Designing a nanobody against an L7Ae-like protein

How does a binder grip a surface where oily side chains lie among acidic ones and a strand offers bare backbone? Each calls for different chemistry, and every polar group taken out of water needs a new partner. Our target, the 50S ribosomal protein L7Ae-like protein from Bacillota, poses this problem.

Target sequence: MPHRLDKSQKVVGAKQTLKAIEAGEAELVYLAQNADEHVTGPIRRECEANGIDIVEVETMTELGKACSIEVGAAVATVIKPTFS

Starting nanobody: QVQLQESGGGLVQAGGSLRLSCAASGGTSSLIVMAWFRQAPGKAREFAAGIPLVIGLIDYEDSVKGRFTISRDNAKNTMYLQMNSLKPEDTAVYYCAAISRTRRARVRDPDDYNYWGKGTQVTVSS

The predicted pose of the binder on its target:
Amino acid sequence: MPHRLDKSQKVVGAKQTLKAIEAGEAELVYLAQNADEHVTGPIRRECEANGIDIVEVETMTELGKACSIEVGAAVATVIKPTFS
Amino acid sequence: QVQLQESGGGLVQAGGSLRLSCAASGGTSSLIVMAWFRQAPGKAREFAAGIPLVIGLIDYEDSVKGRFTISRDNAKNTMYLQMNSLKPEDTAVYYCAAISRTRRARVRDPDDYNYWGKGTQVTVSS
């Protein structure tokens, strides 16, 4: 099904995700359930504080594959569409 | 308001193939995950395969990986499950399910799914 976010930019990693949340640019955050809580915990708290929806996927391996990287990813974030 | 309708179930011999379809209608633009769950007689409903729709991730339960392929046709608002190399233990009612935008969506947790189809029976004979 086409989604309005299908063509949106994505960032990978906790540092880039936190920056996107702080800038008000994060639309949807993906977390790997098997990632270290020290990495994902701060992200969850910021998403809750800012009303950002979270999709939790099983493994870092699966999330990394979705982001087209050979290594696992703990966090990936869809950036709000920028049409103006 | 989202309605899900499964089709394609039936009886097949072990080693055979079936393709399940899930047609979605209603407010489908808010959907962020679609998945297939299955429930064998006397067992709990369990995750089989899922698509988080925006990021292009495909998630398979280990027991079906390599044999099942999930896909979608955006023009028809339809998700498919191609099931190859079927085994008697694949016998179950297969449910299409979906999550709309929400604070937390755990792809493999049936409790997080807002919308469910009625199910379609798949029976694999030995």
């Amino acid at each position: 099904m086409p989604h309005r976010l299908d063509k949106s930019q994505k960032v990978v990693g906790a540092k880039q995700t936190l920056k996107a949340i702080e800038a008000g640019e994060a639309e949807l955050v993906y977390l790997a359930q098997n990632a270290d809580e020290h990495v994902t915990g701060p992200i969850r708290r910021e998403c809750e504080a800012n009303g950002i929806d979270i999709v939790e996927v099983e493994t870092m391996t699966e999330l990394g594959k979705a982001c087209s990287i050979e290594v696992g990813a703990a966090v990936a974030t869809v950036i709000k569409p920028t049409f103006s | 308001q989202v309605q899900l309708q499964e089709s394609g179930g039936g009886l097949v011999q072990a080693g055979g193939s079936l393709r399940l379809s899930c047609a979605a209608s209603g407010g489908t633009s808010s959907l962020i995950v679609m998945a297939w769950f299955r429930q064998a007689p006397g067992k709990a409903r369990e995750f089989a395969a899922g698509i988080p729709l925006v990021i292009g991730l495909i998630d398979y339960e280990d027991s079906v990986k390599g044999r099942f392929t999930i896909s979608r046709d955006n023009a028809k608002n339809t998700m498919y499950l191609q099931m190859n190399s079927l085994k008697p233990e694949d016998t179950a009612v297969y449910y299409c399910a979906a999550i709309s935008r929400t604070r937390r969506a755990r792809v493999r947790d049936p409790d997080d799914y807002n919308y469910w189809g009625k199910g379609t029976q798949v029976t694999v004979s030995s």

Numbering runs sequentially along each chain rather than by an antibody scheme. Residues are the binder's unless marked as the target's, and CDR1, CDR2 and CDR3 are its binding loops. Every structure and every answer labelled Prediction comes from computation, with nothing measured in a laboratory.

Claim: mutating Val54 to Glu and Arg104 to Ser improves predicted binding. Agree or disagree?

Prediction: Disagree; it is worse, with no reliable placement on the target. Val54 in CDR2 normally rests against target His3, Leu5, Leu28 and Val78, and Arg104 in CDR3 against target Glu56. Either mutation could be responsible.

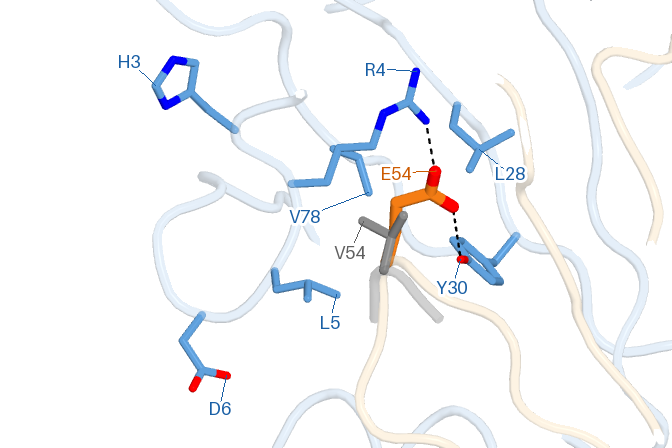
Val54 to Glu, with the old side chain gray, the new one orange, and target residues including Leu5, Leu28 and Val78 blue. Each close-up shows one of several predicted models, with close polar atoms joined by dashes; a bond that most other predictions lack is treated as absent in the text.

Can you tell me how modelled binding shifts, if at all, with Arg104 to Asn and Asp111 to Gly?

Prediction: It shifts upward, and both mutations are kept. Asn104 retains contact with target Glu56, adds a hydrogen bond to it and reaches target Ile54. Position 111 has no steady contact either way. The amide plausibly helps, though this design does not isolate it.

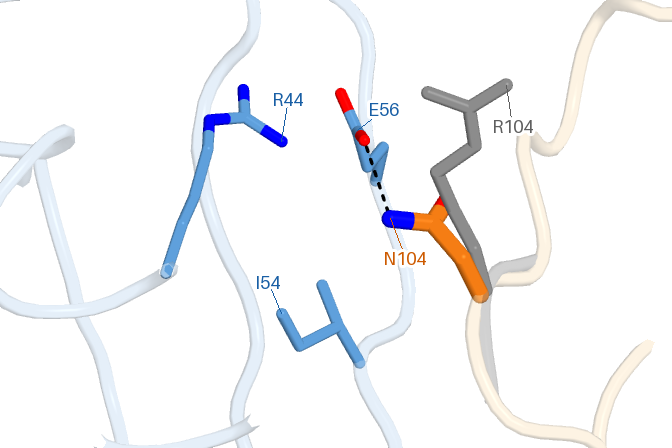
Arg104 to Asn, with target Arg44, Ile54 and Glu56.

Which direction does computed binding move with Ile55 to Leu?

Prediction: Sharply downward, leaving no trustworthy pose. Ile55 in CDR2 nestles against target Lys10, Tyr30 and Ala66. Leucine is about as large and oily but branches differently, so shape probably matters here.

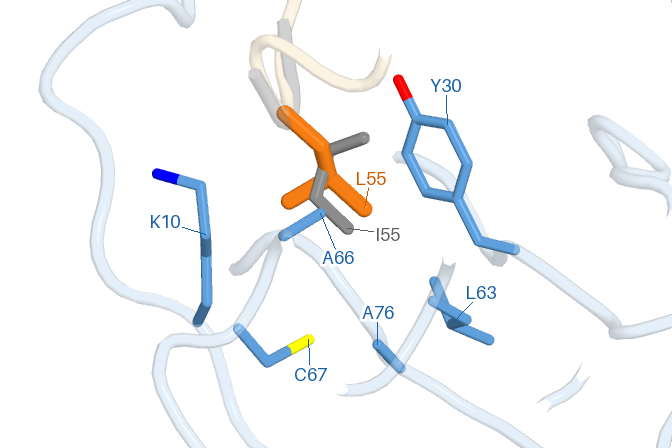
Ile55 to Leu, with target Lys10, Tyr30 and Ala66.

Would Leu57 to Thr, Arg103 to Val, Asn104 to Gly and Arg108 to Lys give weaker predicted binding than the best design so far?

Prediction: Yes, far weaker, and the complex becomes uncertain. Beforehand, Leu57 lies against target Val57, Glu62, Leu63 and Ala66, Asn104 hydrogen-bonds to target Glu56, and Arg103 and Arg108 form salt bridges with target Asp53 and Glu58 respectively. With so much disturbed, we cannot assign blame.

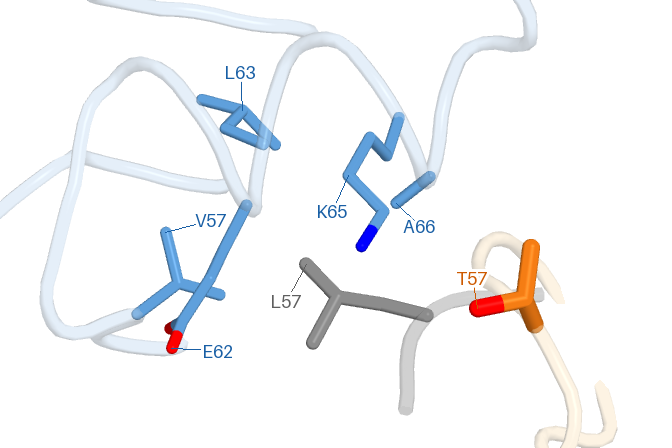
Leu57 to Thr, with target Val57, Glu62, Leu63 and Ala66.

In which direction do Leu31 to Phe and Ile32 to Leu push expected binding?

Prediction: Downward. In CDR1, position 31 keeps its backbone hydrogen bond to target His3, and Leu32 presses on target Leu28, Asp53 and Val55, whereas isoleucine only grazes the surface. But Leu57 loses target Leu63, Ala24 loses target Met1, and Arg101 loses its hydrogen bond to the backbone of target Glu27. Closer local packing may unsettle the wider fit.

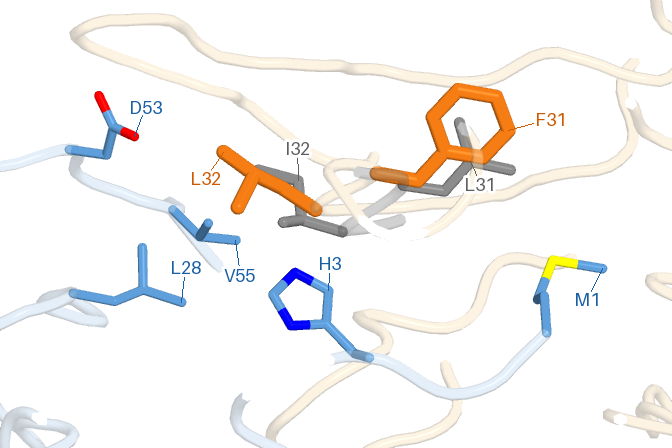
Leu31 to Phe and Ile32 to Leu, with target His3, Leu28, Asp53 and Val55.

Is Thr102 to Gln harmful or helpful?

Prediction: Helpful, apparently, and it joins the best design so far. Both residues merely brush target Asp53 and Ile54 from CDR3, so the contacts do not explain the gain.

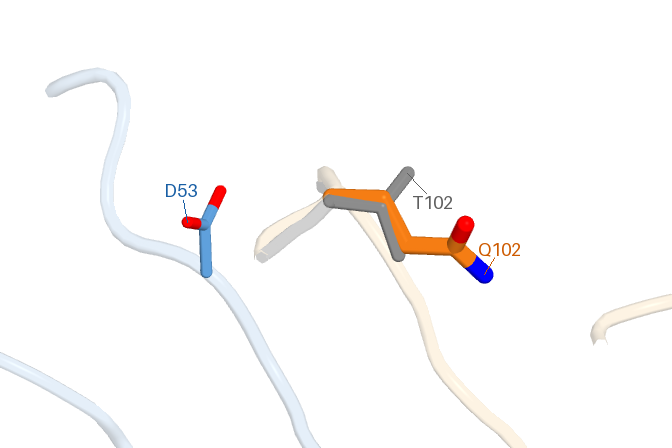
Thr102 to Gln, with target Asp53.

Claim: Ile32 to Phe, Val33 to Tyr, Pro52 to Tyr and Asp59 to Lys together strengthen modelled binding. Agree or disagree?

Prediction: Disagree; it is far worse, and no convincing complex emerges. Asp59 sits near target Glu62, so lysine could relieve a repulsion. However, Ile32 and Val33 skim target Val55, and Pro52 skims target Tyr30. There may be too little room for aromatic rings.

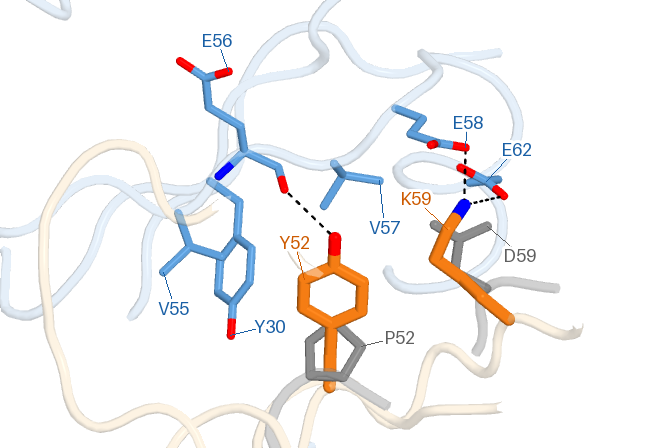
Pro52 to Tyr and Asp59 to Lys, with target Tyr30, Val57 and Glu62.

Can you say how predicted binding shifts, if at all, with Ile55 to Tyr?

Prediction: It shifts far downward, and the pose is unresolved. Isoleucine here meets target Tyr30 and Ala66, a niche that presumably cannot accommodate a large ring with a polar tip.

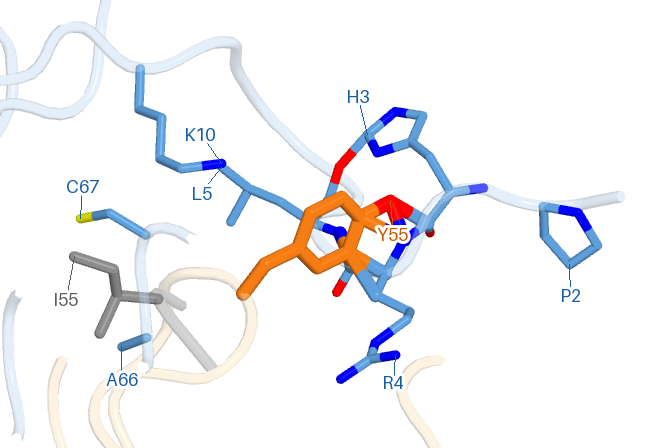
Ile55 to Tyr, with target Leu5, Lys10 and Ala66.

Which direction does expected binding move with Ile32 to Leu alone?

Prediction: Steeply downward, without a dependable pose. Ile32 only lightly meets target His3, Leu28 and Val55, yet moving its branch is costly. Perhaps it shapes CDR1, and leucine may also account for the earlier decline alongside Phe31.

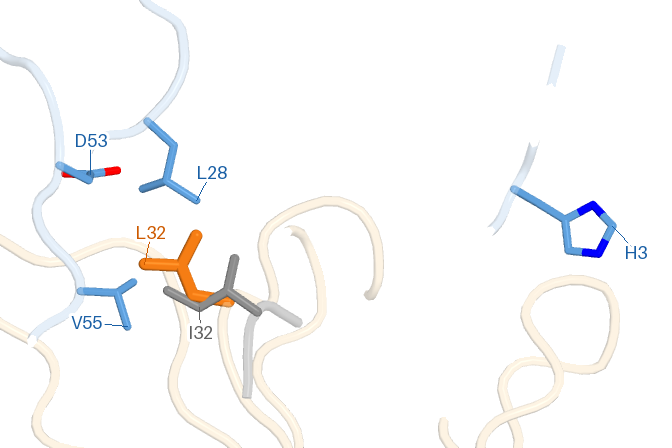
Ile32 to Leu, with target His3, Leu28 and Val55.

Would a design with Val54 to Glu and Gln102 to Thr be expected to bind less well than the best design so far?

Prediction: Yes, much less well, with no settled placement. It puts a charge where valine touches target His3, Leu5 and Val78, and undoes the helpful mutation at 102. Both may contribute in this setting.

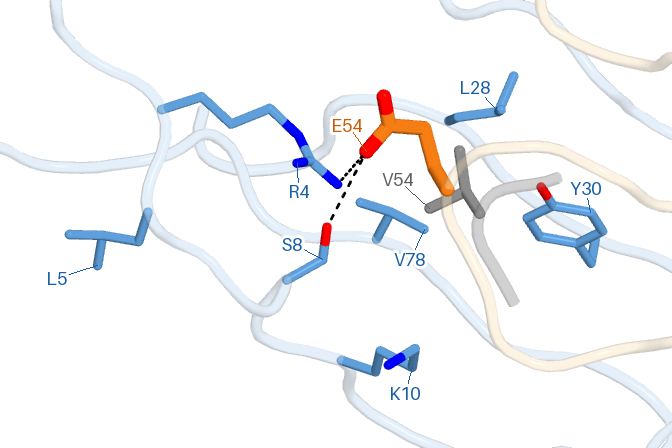
Val54 to Glu, with target Leu5, Leu28 and Val78.

In which direction does Leu53 to Asn push computed binding?

Prediction: Far downward, and the nanobody cannot be reliably positioned. Leu53 has no lasting target contact, so the interface offers no direct explanation. Its oily side chain might support CDR2 from within.

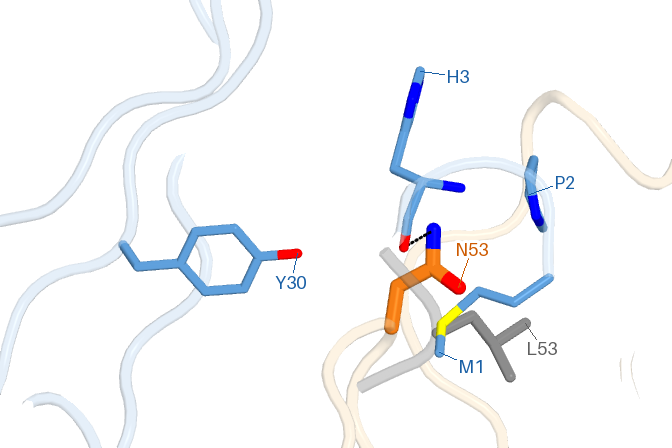
Leu53 to Asn, with target Met1, Pro2, His3 and Tyr30.

Is the combination of Pro52 to Ala, Val54 to Glu, Ala105 to Ser and Asp109 to Asn harmful or helpful?

Prediction: Very helpful, apparently, and all four are carried forward. Glu54 leaves valine's partners for target Leu28, which Ile32 now also leans on, while Met34, Arg72 and Asn74 lose contacts with target Met1. Ala52 still grazes target Tyr30, Ser105 keeps the backbone pairing with target Ile54 and Glu56, and position 109 remains without a steady partner.

Notice that Glu54 has already appeared in two losing designs. Removing proline may let CDR2 accommodate it, but no single mutation can be credited.

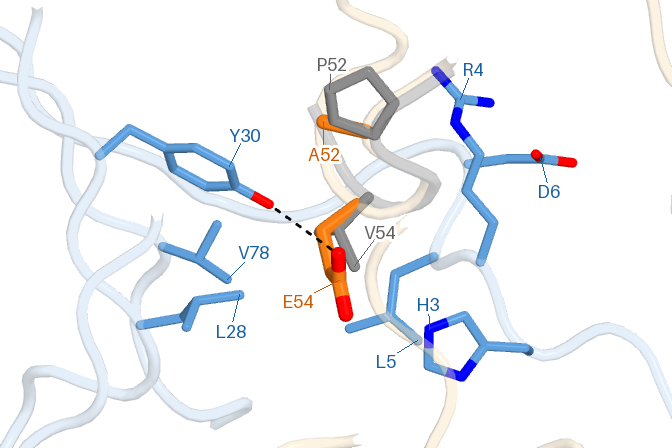
Val54 to Glu and Pro52 to Ala, with target Leu5, Leu28 and Tyr30.

Claim: Ser105 to Val with Arg106 to Leu makes a better predicted binder than the best design so far. Agree or disagree?

Prediction: Disagree; it is far worse. Val105 adds contact with target Val55, and Leu106 with target Gln33. Yet Arg103 loses its backbone hydrogen bonds to target Asp53 and Ile54, and Asn104 pairs with the latter instead. This altered alignment along the target strand may outweigh the added packing.

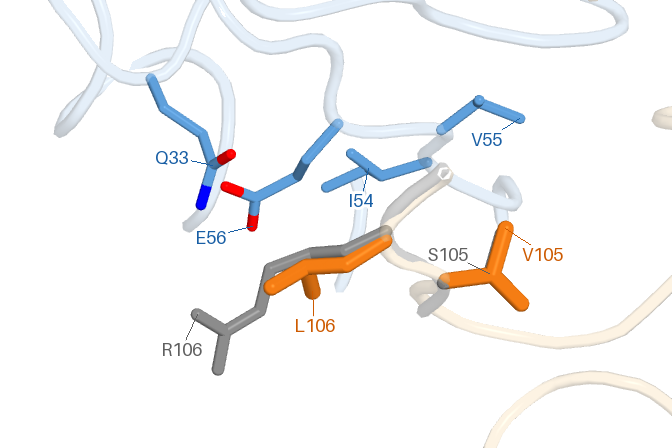
Ser105 to Val and Arg106 to Leu, with target Gln33, Ile54, Val55 and Glu56.

Can you tell me how computed binding shifts, if at all, with Ser30 to Asp and Ile55 to Thr?

Prediction: It drops a long way. Position 30 has no stable contact before or after. Thr55 keeps target Tyr30 but loses target Ala66, while Ile32 loses target Leu28 and Leu57 loses target Glu62. The smaller, more polar threonine is the likelier cause, though it is not tested alone.

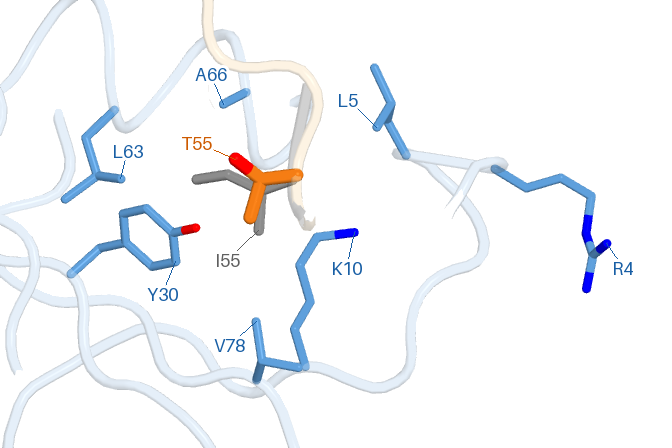
Ile55 to Thr, with target Tyr30 and Ala66.

Which direction does modelled binding move with Ser30 to Gln, Leu57 to Phe, Asp59 to Met and Gln102 to Phe?

Prediction: Strongly downward. Phe57 keeps leucine's partners, Met59 touches target Val57, Phe102 makes a backbone hydrogen bond to target Asp53, and Arg108 gains a salt bridge with target Glu62. However, Ile55, Arg101 and Arg103 lose their packing against target Ala66, Asp53 and Gly51 respectively. The extra bulk may displace both loops.

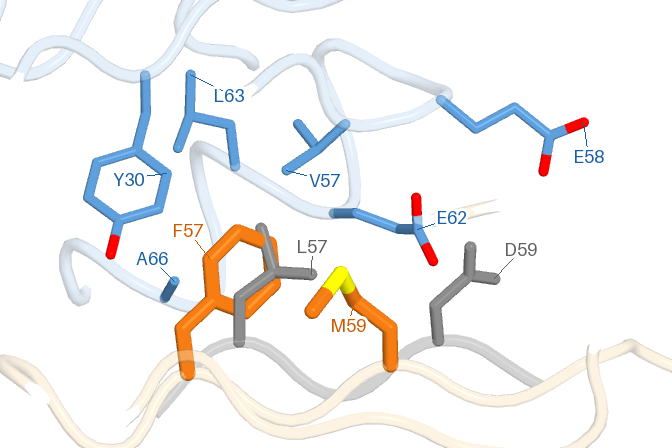
Leu57 to Phe and Asp59 to Met, with target Val57, Glu62, Leu63 and Ala66.

Would the Arg106 to His variant be expected to bind less well than the best design so far?

Prediction: No, about as well, and arginine stays. Arginine lies along target Glu56, while histidine keeps that contact and adds hydrogen bonds to target Gln33 and Glu58. Those bonds may only repay the cost of displacing water.

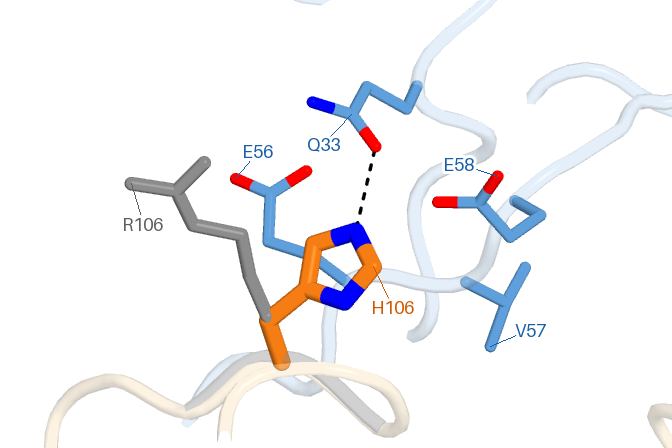
Arg106 to His, with target Gln33, Glu56 and Glu58.

The best design overall carries Pro52 to Ala, Val54 to Glu, Thr102 to Gln, Arg104 to Asn, Ala105 to Ser, Asp109 to Asn and Asp111 to Gly. It is predicted to bind far better than the starting nanobody, with a confidently modelled interface.

Final sequence: QVQLQESGGGLVQAGGSLRLSCAASGGTSSLIVMAWFRQAPGKAREFAAGIALEIGLIDYEDSVKGRFTISRDNAKNTMYLQMNSLKPEDTAVYYCAAISRQRNSRVRNPGDYNYWGKGTQVTVSS

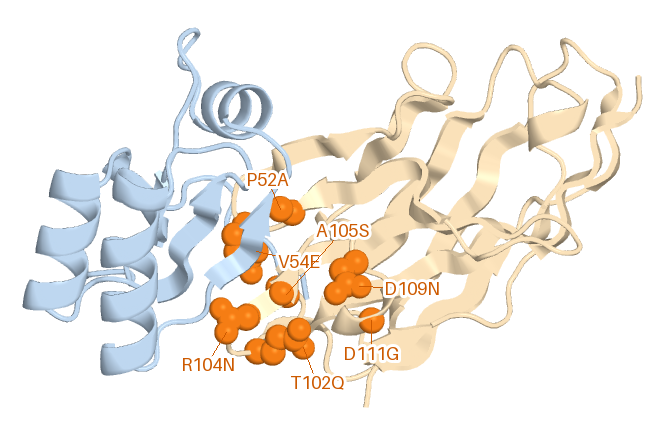
The whole final complex, with the target pale blue, the binder pale orange and the mutated side chains as orange spheres.

So what does this target want? In CDR2, the predictions favor isoleucine specifically at 55, against target Tyr30 and Ala66, and, less certainly, leucine at 57, against target Val57 and the neighboring helix. They favor Ile32 beside target Leu28 and an oily Leu53, despite its lack of steady contact. Glu54 succeeds only in the company of Ala52, Ser105 and Asn109.

In CDR3, they favor backbone pairing from Arg103, a small residue at 105 and Val107 to target Ile54 and Glu56, with positive Arg101 meeting target Glu27 and Asp53. Glutamine is preferred to threonine at 102, and 106 accepts arginine or histidine. They argue against reshaping 32 or 55, crowding CDR1 and CDR2 with aromatic rings, and adding contacts at the expense of the existing strand pairing.